# Fitting an antibody to a basic helix of ribosomal protein bL25

How can a binder grip a surface rich in arginine and lysine? These side chains end in positive charges but have long hydrocarbon stems, so they offer both polar partners and places to pack. Here they lie on and around a helix of the large ribosomal subunit protein bL25 from Actinomycetes.

Target: MATHKLEAAARTGFGKGAARKLRRAERVPAVIYGPGIEPVHISLPGQETFLLLREPGVTFEISIDGADAVVVAPKQVQRDPITGFLEHVDLMPVKGE

Starting antibody Fv: VH: EVKLEESGGGLVQAGGSMKLSCVASGFTFGNYAMNWVRQSPEKGLEWVAEIFTATELYATHYAESVKGRFSISRDDSRSTVYLQMNNLRAEDTGIYYCTRSDVSNDIEFDYWGQGTSVTVSS VL: DIVLTQSPASLAVSPGQRATISCRPSESISEGGTSFLNWFQQKPGQPPKLLIYAASNRFSGVPARFTGSGSGTDFSLNIHPMEEDDIAMYFCQQDEGLPYTFGGGTKLEIK

Predicted complex (target, then binder):
Amino acid sequence: MATHKLEAAARTGFGKGAARKLRRAERVPAVIYGPGIEPVHISLPGQETFLLLREPGVTFEISIDGADAVVVAPKQVQRDPITGFLEHVDLMPVKGE
Amino acid sequence: EVKLEESGGGLVQAGGSMKLSCVASGFTFGNYAMNWVRQSPEKGLEWVAEIFTATELYATHYAESVKGRFSISRDDSRSTVYLQMNNLRAEDTGIYYCTRSDVSNDIEFDYWGQGTSVTVSS
Amino acid sequence: DIVLTQSPASLAVSPGQRATISCRPSESISEGGTSFLNWFQQKPGQPPKLLIYAASNRFSGVPARFTGSGSGTDFSLNIHPMEEDDIAMYFCQQDEGLPYTFGGGTKLEIK
Repeated sequence: MATHKLEAAARTGFGKGAARKLRRAERVPAVIYGPGIEPVHISLPGQETFLLLREPGVTFEISIDGADAVVVAPKQVQRDPITGFLEHVDLMPVKGE
Repeated sequence: EVKLEESGGGLVQAGGSMKLSCVASGFTFGNYAMNWVRQSPEKGLEWVAEIFTATELYATHYAESVKGRFSISRDDSRSTVYLQMNNLRAEDTGIYYCTRSDVSNDIEFDYWGQGTSVTVSS
Repeated sequence: DIVLTQSPASLAVSPGQRATISCRPSESISEGGTSFLNWFQQKPGQPPKLLIYAASNRFSGVPARFTGSGSGTDFSLNIHPMEEDDIAMYFCQQDEGLPYTFGGGTKLEIK
């Protein structure tokens, strides 16, 4: 089980224009959700996340805006049907401590 | 109301370094992506560098001709964007403008500063 | 890189007549119903000034005689009626993708 560190930023903007801004910044939108937690909307570095998602069973140690990290696993990945690039990533916390 | 004012240009020898500043006023600086664009008679208008906002973790992009030599940065508390230029070459000569973009609303490069002149002597 | 080819390079127009400037990107710069093409005016000794964004939207304070149109790989800026104040260089610019690029410019003069 390989765990890789990713720097995330919290999102506050949604919709077509906000998504384009993230794409221009080479970031991919994602959400962390699971039982007993409020969904956390973030962005991830696009190319690094794309490459790491090719590993079966990969987990991420995610730091949001420089805060303490949370460990998550990918649940669902949405890709552009033409380019294959990431459009959105669903993440769930792995069993914490 | 929107005002952008570049400074820091001048004459510099090839191989030298120079740092440009652009002070912004009249808008919420932290909400806008910032860019440097240069202009010369030989190459016309040429985009140089871009820096996004805190919500994109200040992601940066560079024209291939300056990658590795130039560094864009911003200080939102001072409403200022910077361009650090190293290993300058004659082809970097031109007028350097800072300009802002509202990428989410497709209103990009909407206000420009007056420009600061950079001359790189051989 | 997306090359923006402007034509003509120079144009002389009598006051009151119509000036039309073309910009042809080397590939489509339209995405999701939006065309990422801007038009700028630059007078001697001044920075560029935004006229049109997203192909057809006039920026704040820009006179109605400036009209942008087009999509994909074929765009135009129309100035009608031409006024002496419109003597300037005109540039198109794309921000669909990196690197952002500018056209070579069109010099607009009085005939």

Every structure and outcome here is a computed prediction, and none comes from an assay. Binder residues are marked HC (heavy chain) or LC (light chain), and unmarked residues are the target's. Numbering runs sequentially along each chain. Each step modifies the incumbent, the best design so far, and is compared with it.

## The heavy-chain loops against the helix

Problem 1. HC F52 packs against K21, R24 and A25. Is F to G at HC position 52 a help, a hindrance, or neither?

Solution. A large hindrance to predicted binding. No reliable pose emerges, probably because glycine leaves nothing to cover the basic stems and A25. The incumbent stays.

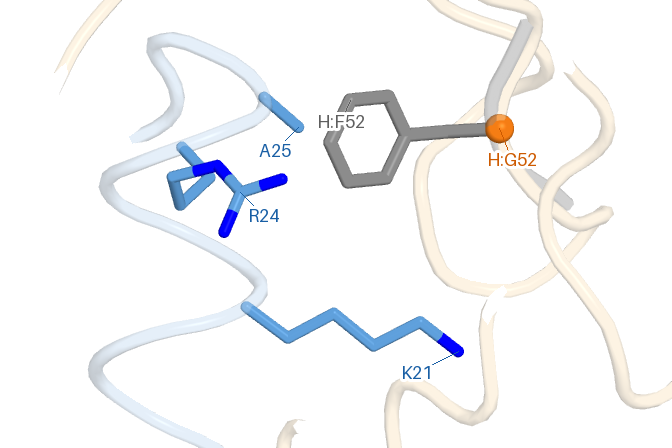
F to G at HC position 52 near K21, R24 and A25, overlaid on the earlier pose, with the old side chain gray, the new orange and the target blue. In every panel, a dashed line is a polar contact in that particular model; the text follows the consensus of the predictions, so the two can differ.

Problem 2. HC E56 rests on K21 and A25 and pairs with K21's charge, while HC E108 forms salt bridges with R20 and R24. Would E to Q at HC position 56, with E to W at HC position 108, compromise the hold?

Solution. Yes, severely, in the prediction. The binder cannot be placed with confidence. Losing acids that face a basic helix is a plausible cause, though their shares cannot be separated.

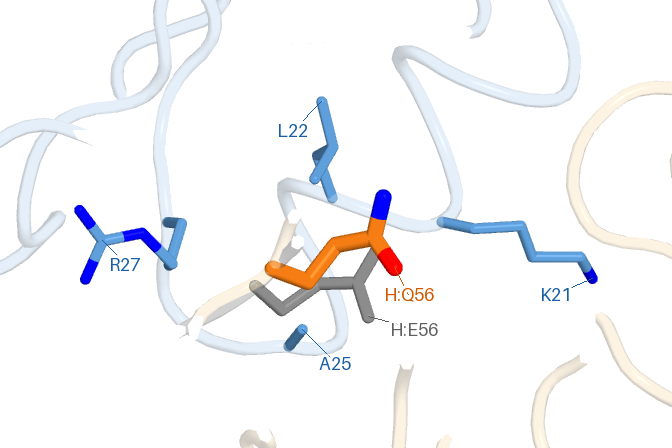
E to Q at HC position 56, with K21, A25 and R27.

Problem 3. LC G32 hydrogen-bonds to K16 through its backbone, and LC F36 lies against R20. Take G to R at LC position 32 and F to Y at LC position 36, plus F to G at HC position 52 and E to V at HC position 56, both facing K21 and A25. Is this likely to hurt?

Solution. Yes, the predicted interaction suffers badly and the pose is uncertain. HC G52 does that alone in step 1, so this says little about the other substitutions.

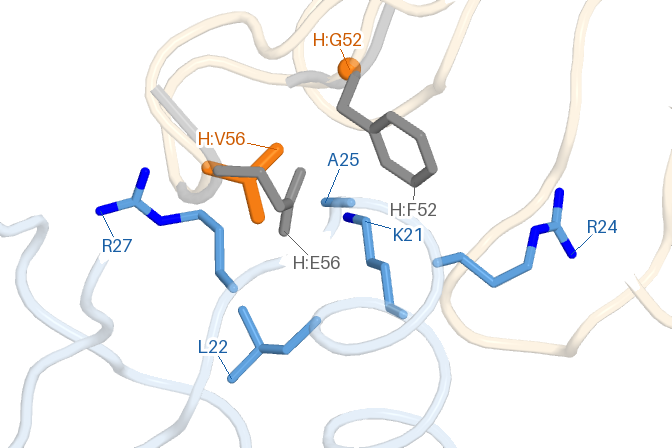
F to G at HC position 52 and E to V at HC position 56, overlaid on the earlier pose near K21, R24 and A25.

## Around R20 and the rim of the site

Problem 4. LC F36 packs against R20. Does F to Y at LC position 36, alone, weaken or strengthen binding?

Solution. It strengthens predicted binding and is carried forward. The ring still packs, and tyrosine adds a hydrogen bond to R20. That bond seems to outweigh the loss of LC D95's salt bridge to the same arginine.

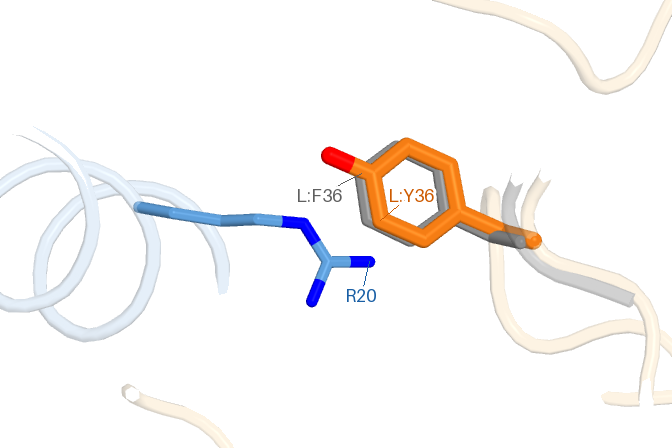
F to Y at LC position 36, beside R20.

Problem 5. HC L57 lies across E7, A8, A9 and R27, and LC Y36 holds R20. What is your verdict on L to W at HC position 57 with Y to F at LC position 36?

Solution. A large predicted hindrance, with no dependable pose. The variant is simply the starting design plus HC W57, which suggests that tryptophan is too bulky for this spot.

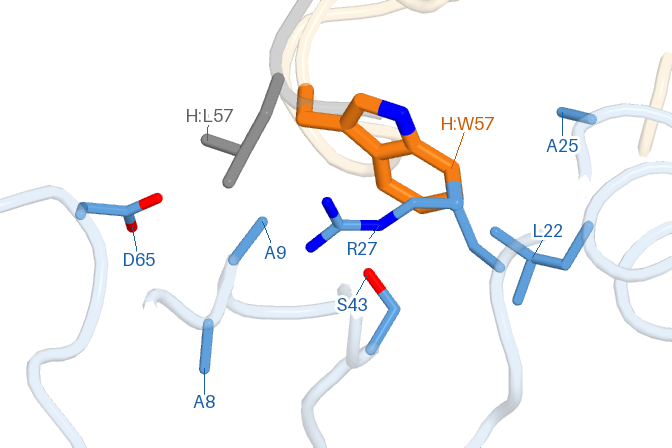
L to W at HC position 57, with A8, A9 and R27.

Problem 6. HC N31 only grazes K21. Would N to Y at HC position 31 loosen the hold?

Solution. Yes, the modelled hold is far poorer, and no convincing pose remains. So faint a contact does not explain this, although a large rigid ring might disturb the neighbouring loops.

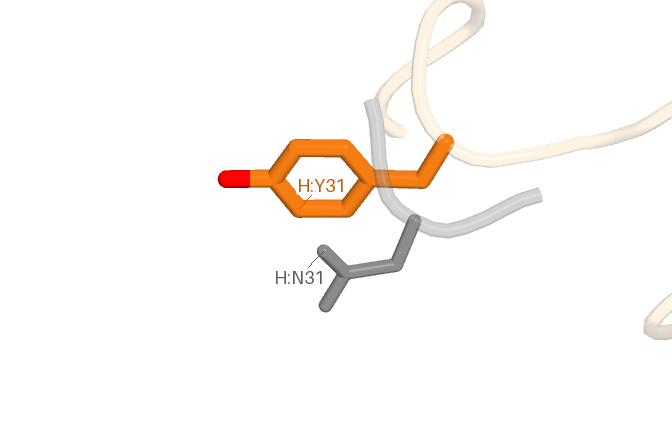
N to Y at HC position 31, with no target residue near enough to draw.

Problem 7. HC T55 brushes A9, A10, T12 and S43, HC E56 pairs with K21, and HC S101 and LC S35 have no lasting contacts. Would it hurt to combine T to S at HC position 55, E to I at HC position 56, S to T at HC position 101 and S to D at LC position 35?

Solution. Yes, greatly, by prediction, and the placement is unresolved. Losing the K21 salt bridge is a suspect, but no substitution is isolated.

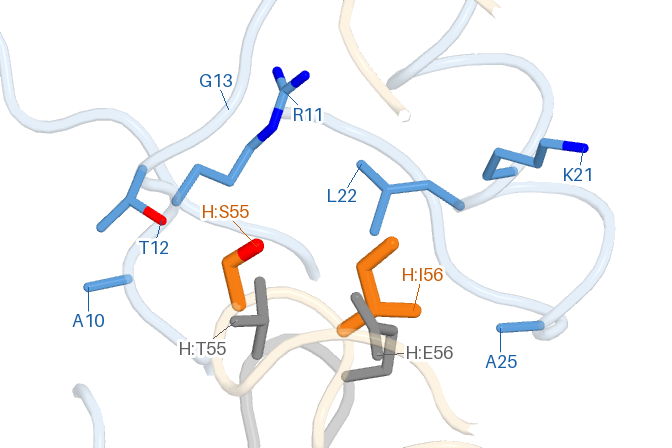
T to S at HC position 55 and E to I at HC position 56, with T12, K21 and A25.

Problem 8. HC A33 has no persistent contact with the target. Does A to T at HC position 33 weaken or strengthen binding?

Solution. It strengthens computed binding and joins the incumbent. Threonine just reaches K21, too lightly to account for the gain. It may fill a little space or steady the loop.

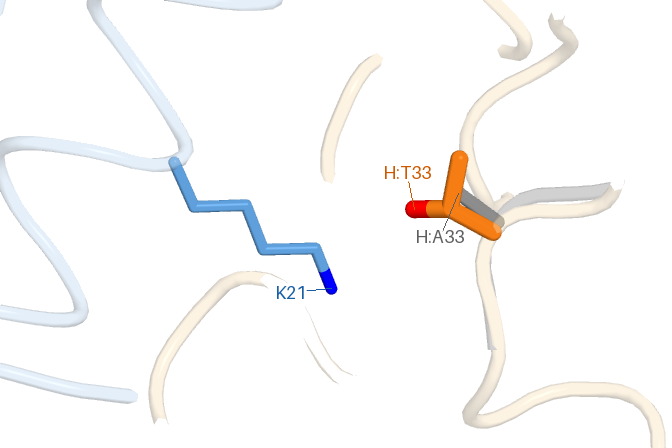
A to T at HC position 33, beside K21.

## The light-chain loops and HC CDR3

Problem 9. HC T53 grazes K21, while LC Y100 packs against R24 and hydrogen-bonds to it. Are T to R at HC position 53 and Y to F at LC position 100 a help or a hindrance?

Solution. A major predicted hindrance, leaving no trustworthy pose. One substitution puts positive charge near K21 and the other removes a hydroxyl from beside R24. Either could be responsible.

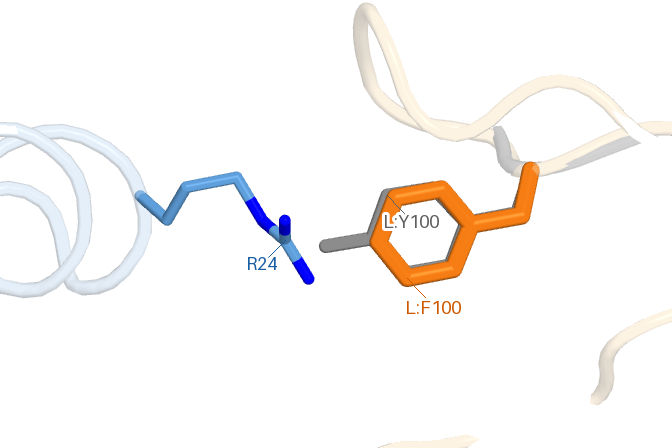
Y to F at LC position 100 near R24, overlaid on the earlier pose.

Problem 10. LC G32 bonds to K16, LC Y36 holds R20, LC E96 brushes R20, and LC Y100 holds R24. Would these LC substitutions compromise the grip: G to N at position 32, Y to K at position 36, E to D at position 96 and Y to Q at position 100?

Solution. Yes, the predicted grip weakens. LC K36 sets a like charge beside R20, LC Q100 scarcely reaches R24, LC N32 only brushes R23, and LC D96 loses contact. Hydrogen bonds to K16 and E26 vanish too. Giving up both tyrosines plausibly costs more than the heavy chain's new contacts with G17, R20 and K21 repay.

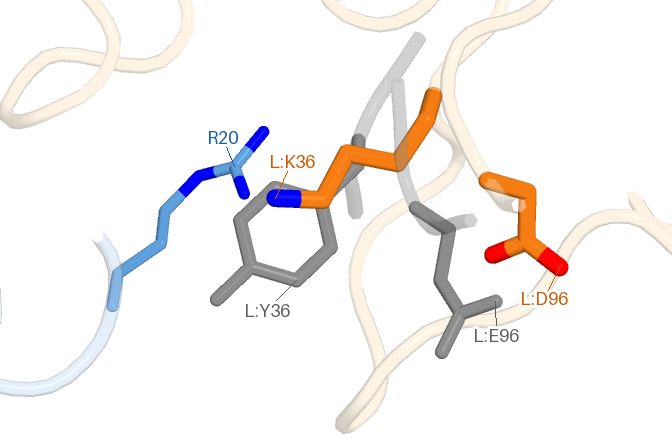
Y to K at LC position 36 and E to D at LC position 96, with R20.

Problem 11. HC D106 and LC D95 form salt bridges with R20, and LC Y36 and LC Y100 hold R20 and R24. Is harm likely from D to L at HC position 106 with, on the LC, Y to F at position 36, D to E at position 95 and Y to N at position 100?

Solution. Yes, considerable harm is predicted, and the pose is indeterminate. Stripping an acid, a hydroxyl and a ring from around these arginines probably leaves them poorly partnered.

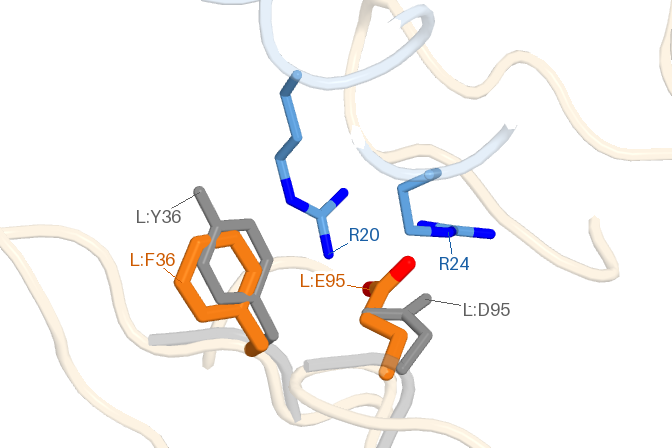
Y to F at LC position 36 and D to E at LC position 95, overlaid on the earlier pose near R20 and R24.

Problem 12. HC N31 grazes K21, HC V103 packs against K21 and R24, LC G32 bonds to K16, and LC G97 has no regular contact. Does binding weaken or strengthen with N to K at HC position 31, V to I at HC position 103, G to R at LC position 32 and G to K at LC position 97?

Solution. Modelled binding strengthens, and all four are kept. HC I103 covers the same stems, perhaps more fully. LC R32 packs against R23 despite their like charges, while the new lysines touch little or nothing. LC E31 gains a salt bridge with R20, HC S104 meets G17, and HC A59 leaves A25. No single substitution can claim the gain.

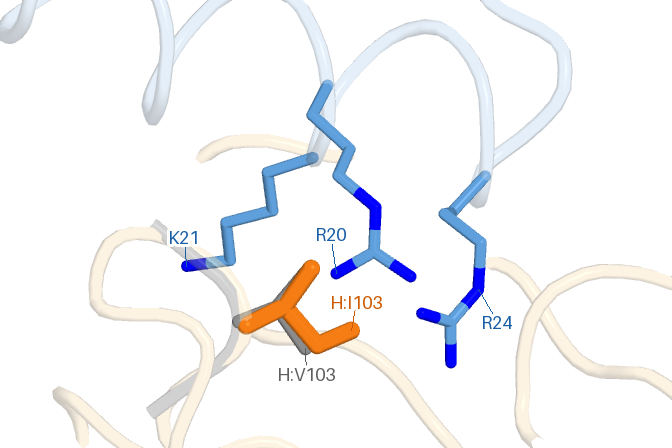
V to I at HC position 103, with R20, K21 and R24.

## HC CDR2 and its neighbours

Problem 13. HC E56 pairs with K21 and also touches A25 and R27, and LC R32 lies against R23. How do you judge E to W at HC position 56 with R to H at LC position 32?

Solution. A large hindrance in the model, which settles on no clear pose. Tryptophan removes the charge facing K21 and may crowd the helix, but the histidine could contribute too.

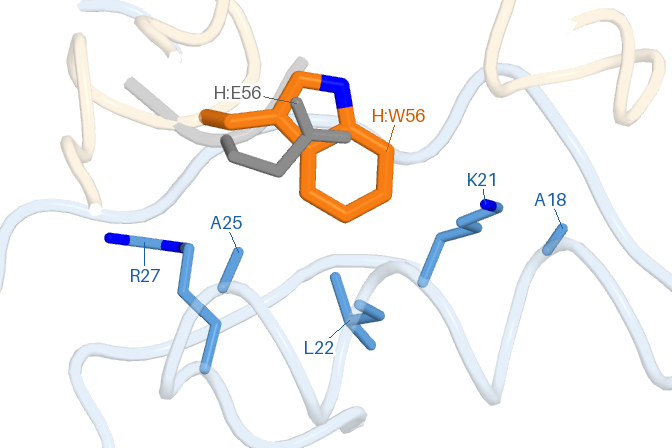
E to W at HC position 56, with K21, A25 and R27.

Problem 14. HC T55 brushes A9, A10, T12 and S43, and HC L57 packs against E7, A9 and R27. Would T to D at HC position 55 with L to A at HC position 57 compromise the hold?

Solution. Unlikely: the predicted hold tightens, and this becomes the incumbent. HC D55 packs against R11 and T12, hydrogen-bonds to T12 and the backbone at T12 and G13, and reaches S43 through its own backbone. HC A57 barely meets A9 and R27. HC E56 now touches L22, though LC D95 lets go of R20. Aspartate suits a loop's exposed backbone NH groups, and alanine may give it room, but neither is tested alone.

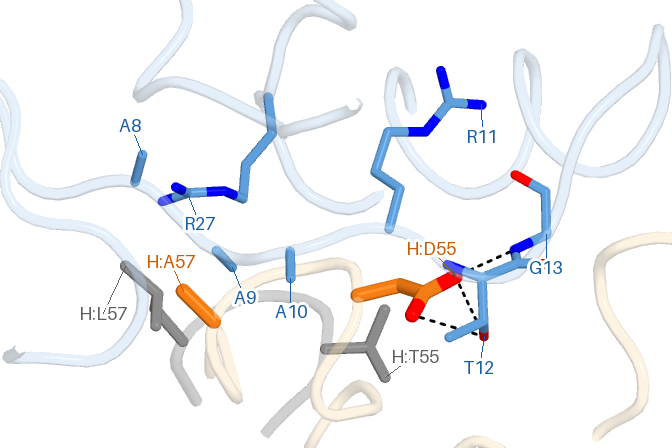
T to D at HC position 55 and L to A at HC position 57, with A9, R11, T12, G13 and R27.

Problem 15. HC F52 and HC I103 cover K21 and R24, HC E56 pairs with K21, and HC S104 touches G17. Would these HC substitutions hurt: F to L at position 52, E to L at position 56, I to P at position 103 and S to E at position 104?

Solution. Yes, predicted binding falls sharply. HC L52 only grazes K21, HC L56 packs without a salt bridge, HC P103 keeps only K21, and HC E104 loses contact. HC E50 also releases R24. Fresh salt bridges from HC E108 to K21 and LC D95 to R20 apparently cannot offset the exposure of R24.

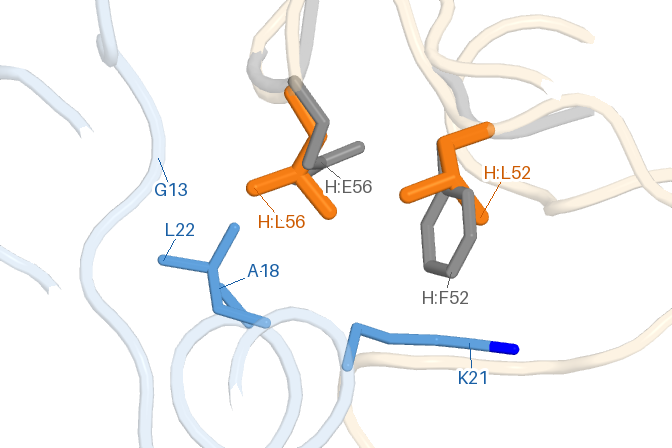
F to L at HC position 52 and E to L at HC position 56 near K21 and L22, with the old binder overlaid on the new pose.

Problem 16. HC F52, HC E56 and HC S104 contact the helix as before, and HC D106 pairs with R20. Does binding weaken or strengthen with these HC substitutions: F to I at position 52, E to Q at position 56, S to Q at position 104 and D to W at position 106?

Solution. It is expected to weaken greatly, and no credible pose is found. Losing the ring at HC position 52 along with two acids is the likely reason, though the blame cannot be divided.

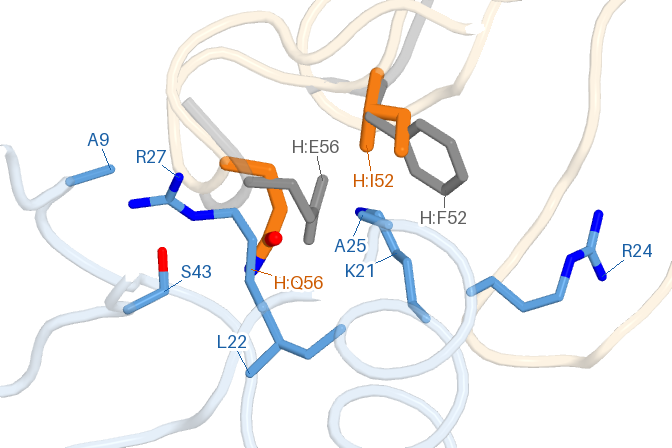
F to I at HC position 52 and E to Q at HC position 56, overlaid on the earlier pose near K21, R24 and A25.

## What the target asks of a binder

The best design comes from step 14 and is predicted to bind far better than the start, with a confidently modelled interface. It carries HC K31, HC T33, HC D55, HC A57, HC I103, LC R32, LC Y36 and LC K97.

Final design: VH: EVKLEESGGGLVQAGGSMKLSCVASGFTFGKYTMNWVRQSPEKGLEWVAEIFTADEAYATHYAESVKGRFSISRDDSRSTVYLQMNNLRAEDTGIYYCTRSDISNDIEFDYWGQGTSVTVSS VL: DIVLTQSPASLAVSPGQRATISCRPSESISERGTSYLNWFQQKPGQPPKLLIYAASNRFSGVPARFTGSGSGTDFSLNIHPMEEDDIAMYFCQQDEKLPYTFGGGTKLEIK

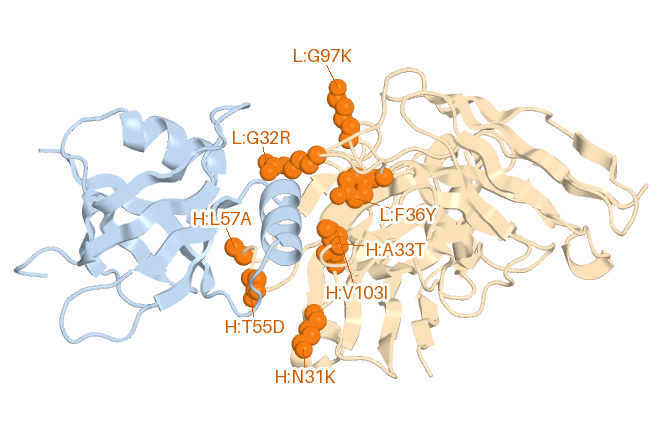
The final complex, with the target pale blue, the binder pale orange and side chains that differ from the start as orange spheres.

The predictions favor meeting R20, K21 and R24 at both stem and tip. HC F52 and HC I103 supply hydrophobic cover, while LC Y36 and LC Y100 each offer a ring and a hydroxyl. Acids answer the charges: HC E50 for R24, HC E56 for K21, HC D106 for R20, and HC E108 for both arginines.

At the edges, they favor threonine at HC position 33 and aspartate at HC position 55, against the T12 loop, together with a small residue at HC position 57. Positive charge can fit where it finds partners, as LC R32 does with D80 and E87 in the final model while LC E31 pairs with R23.

The predictions argue against losing the ring at HC position 52 or adding bulky aromatics at HC positions 31 and 57. They also discourage neutralizing HC E56, HC D106 or HC E108, replacing LC Y100, or putting lysine at LC position 36, although these warnings rest only on combined substitutions.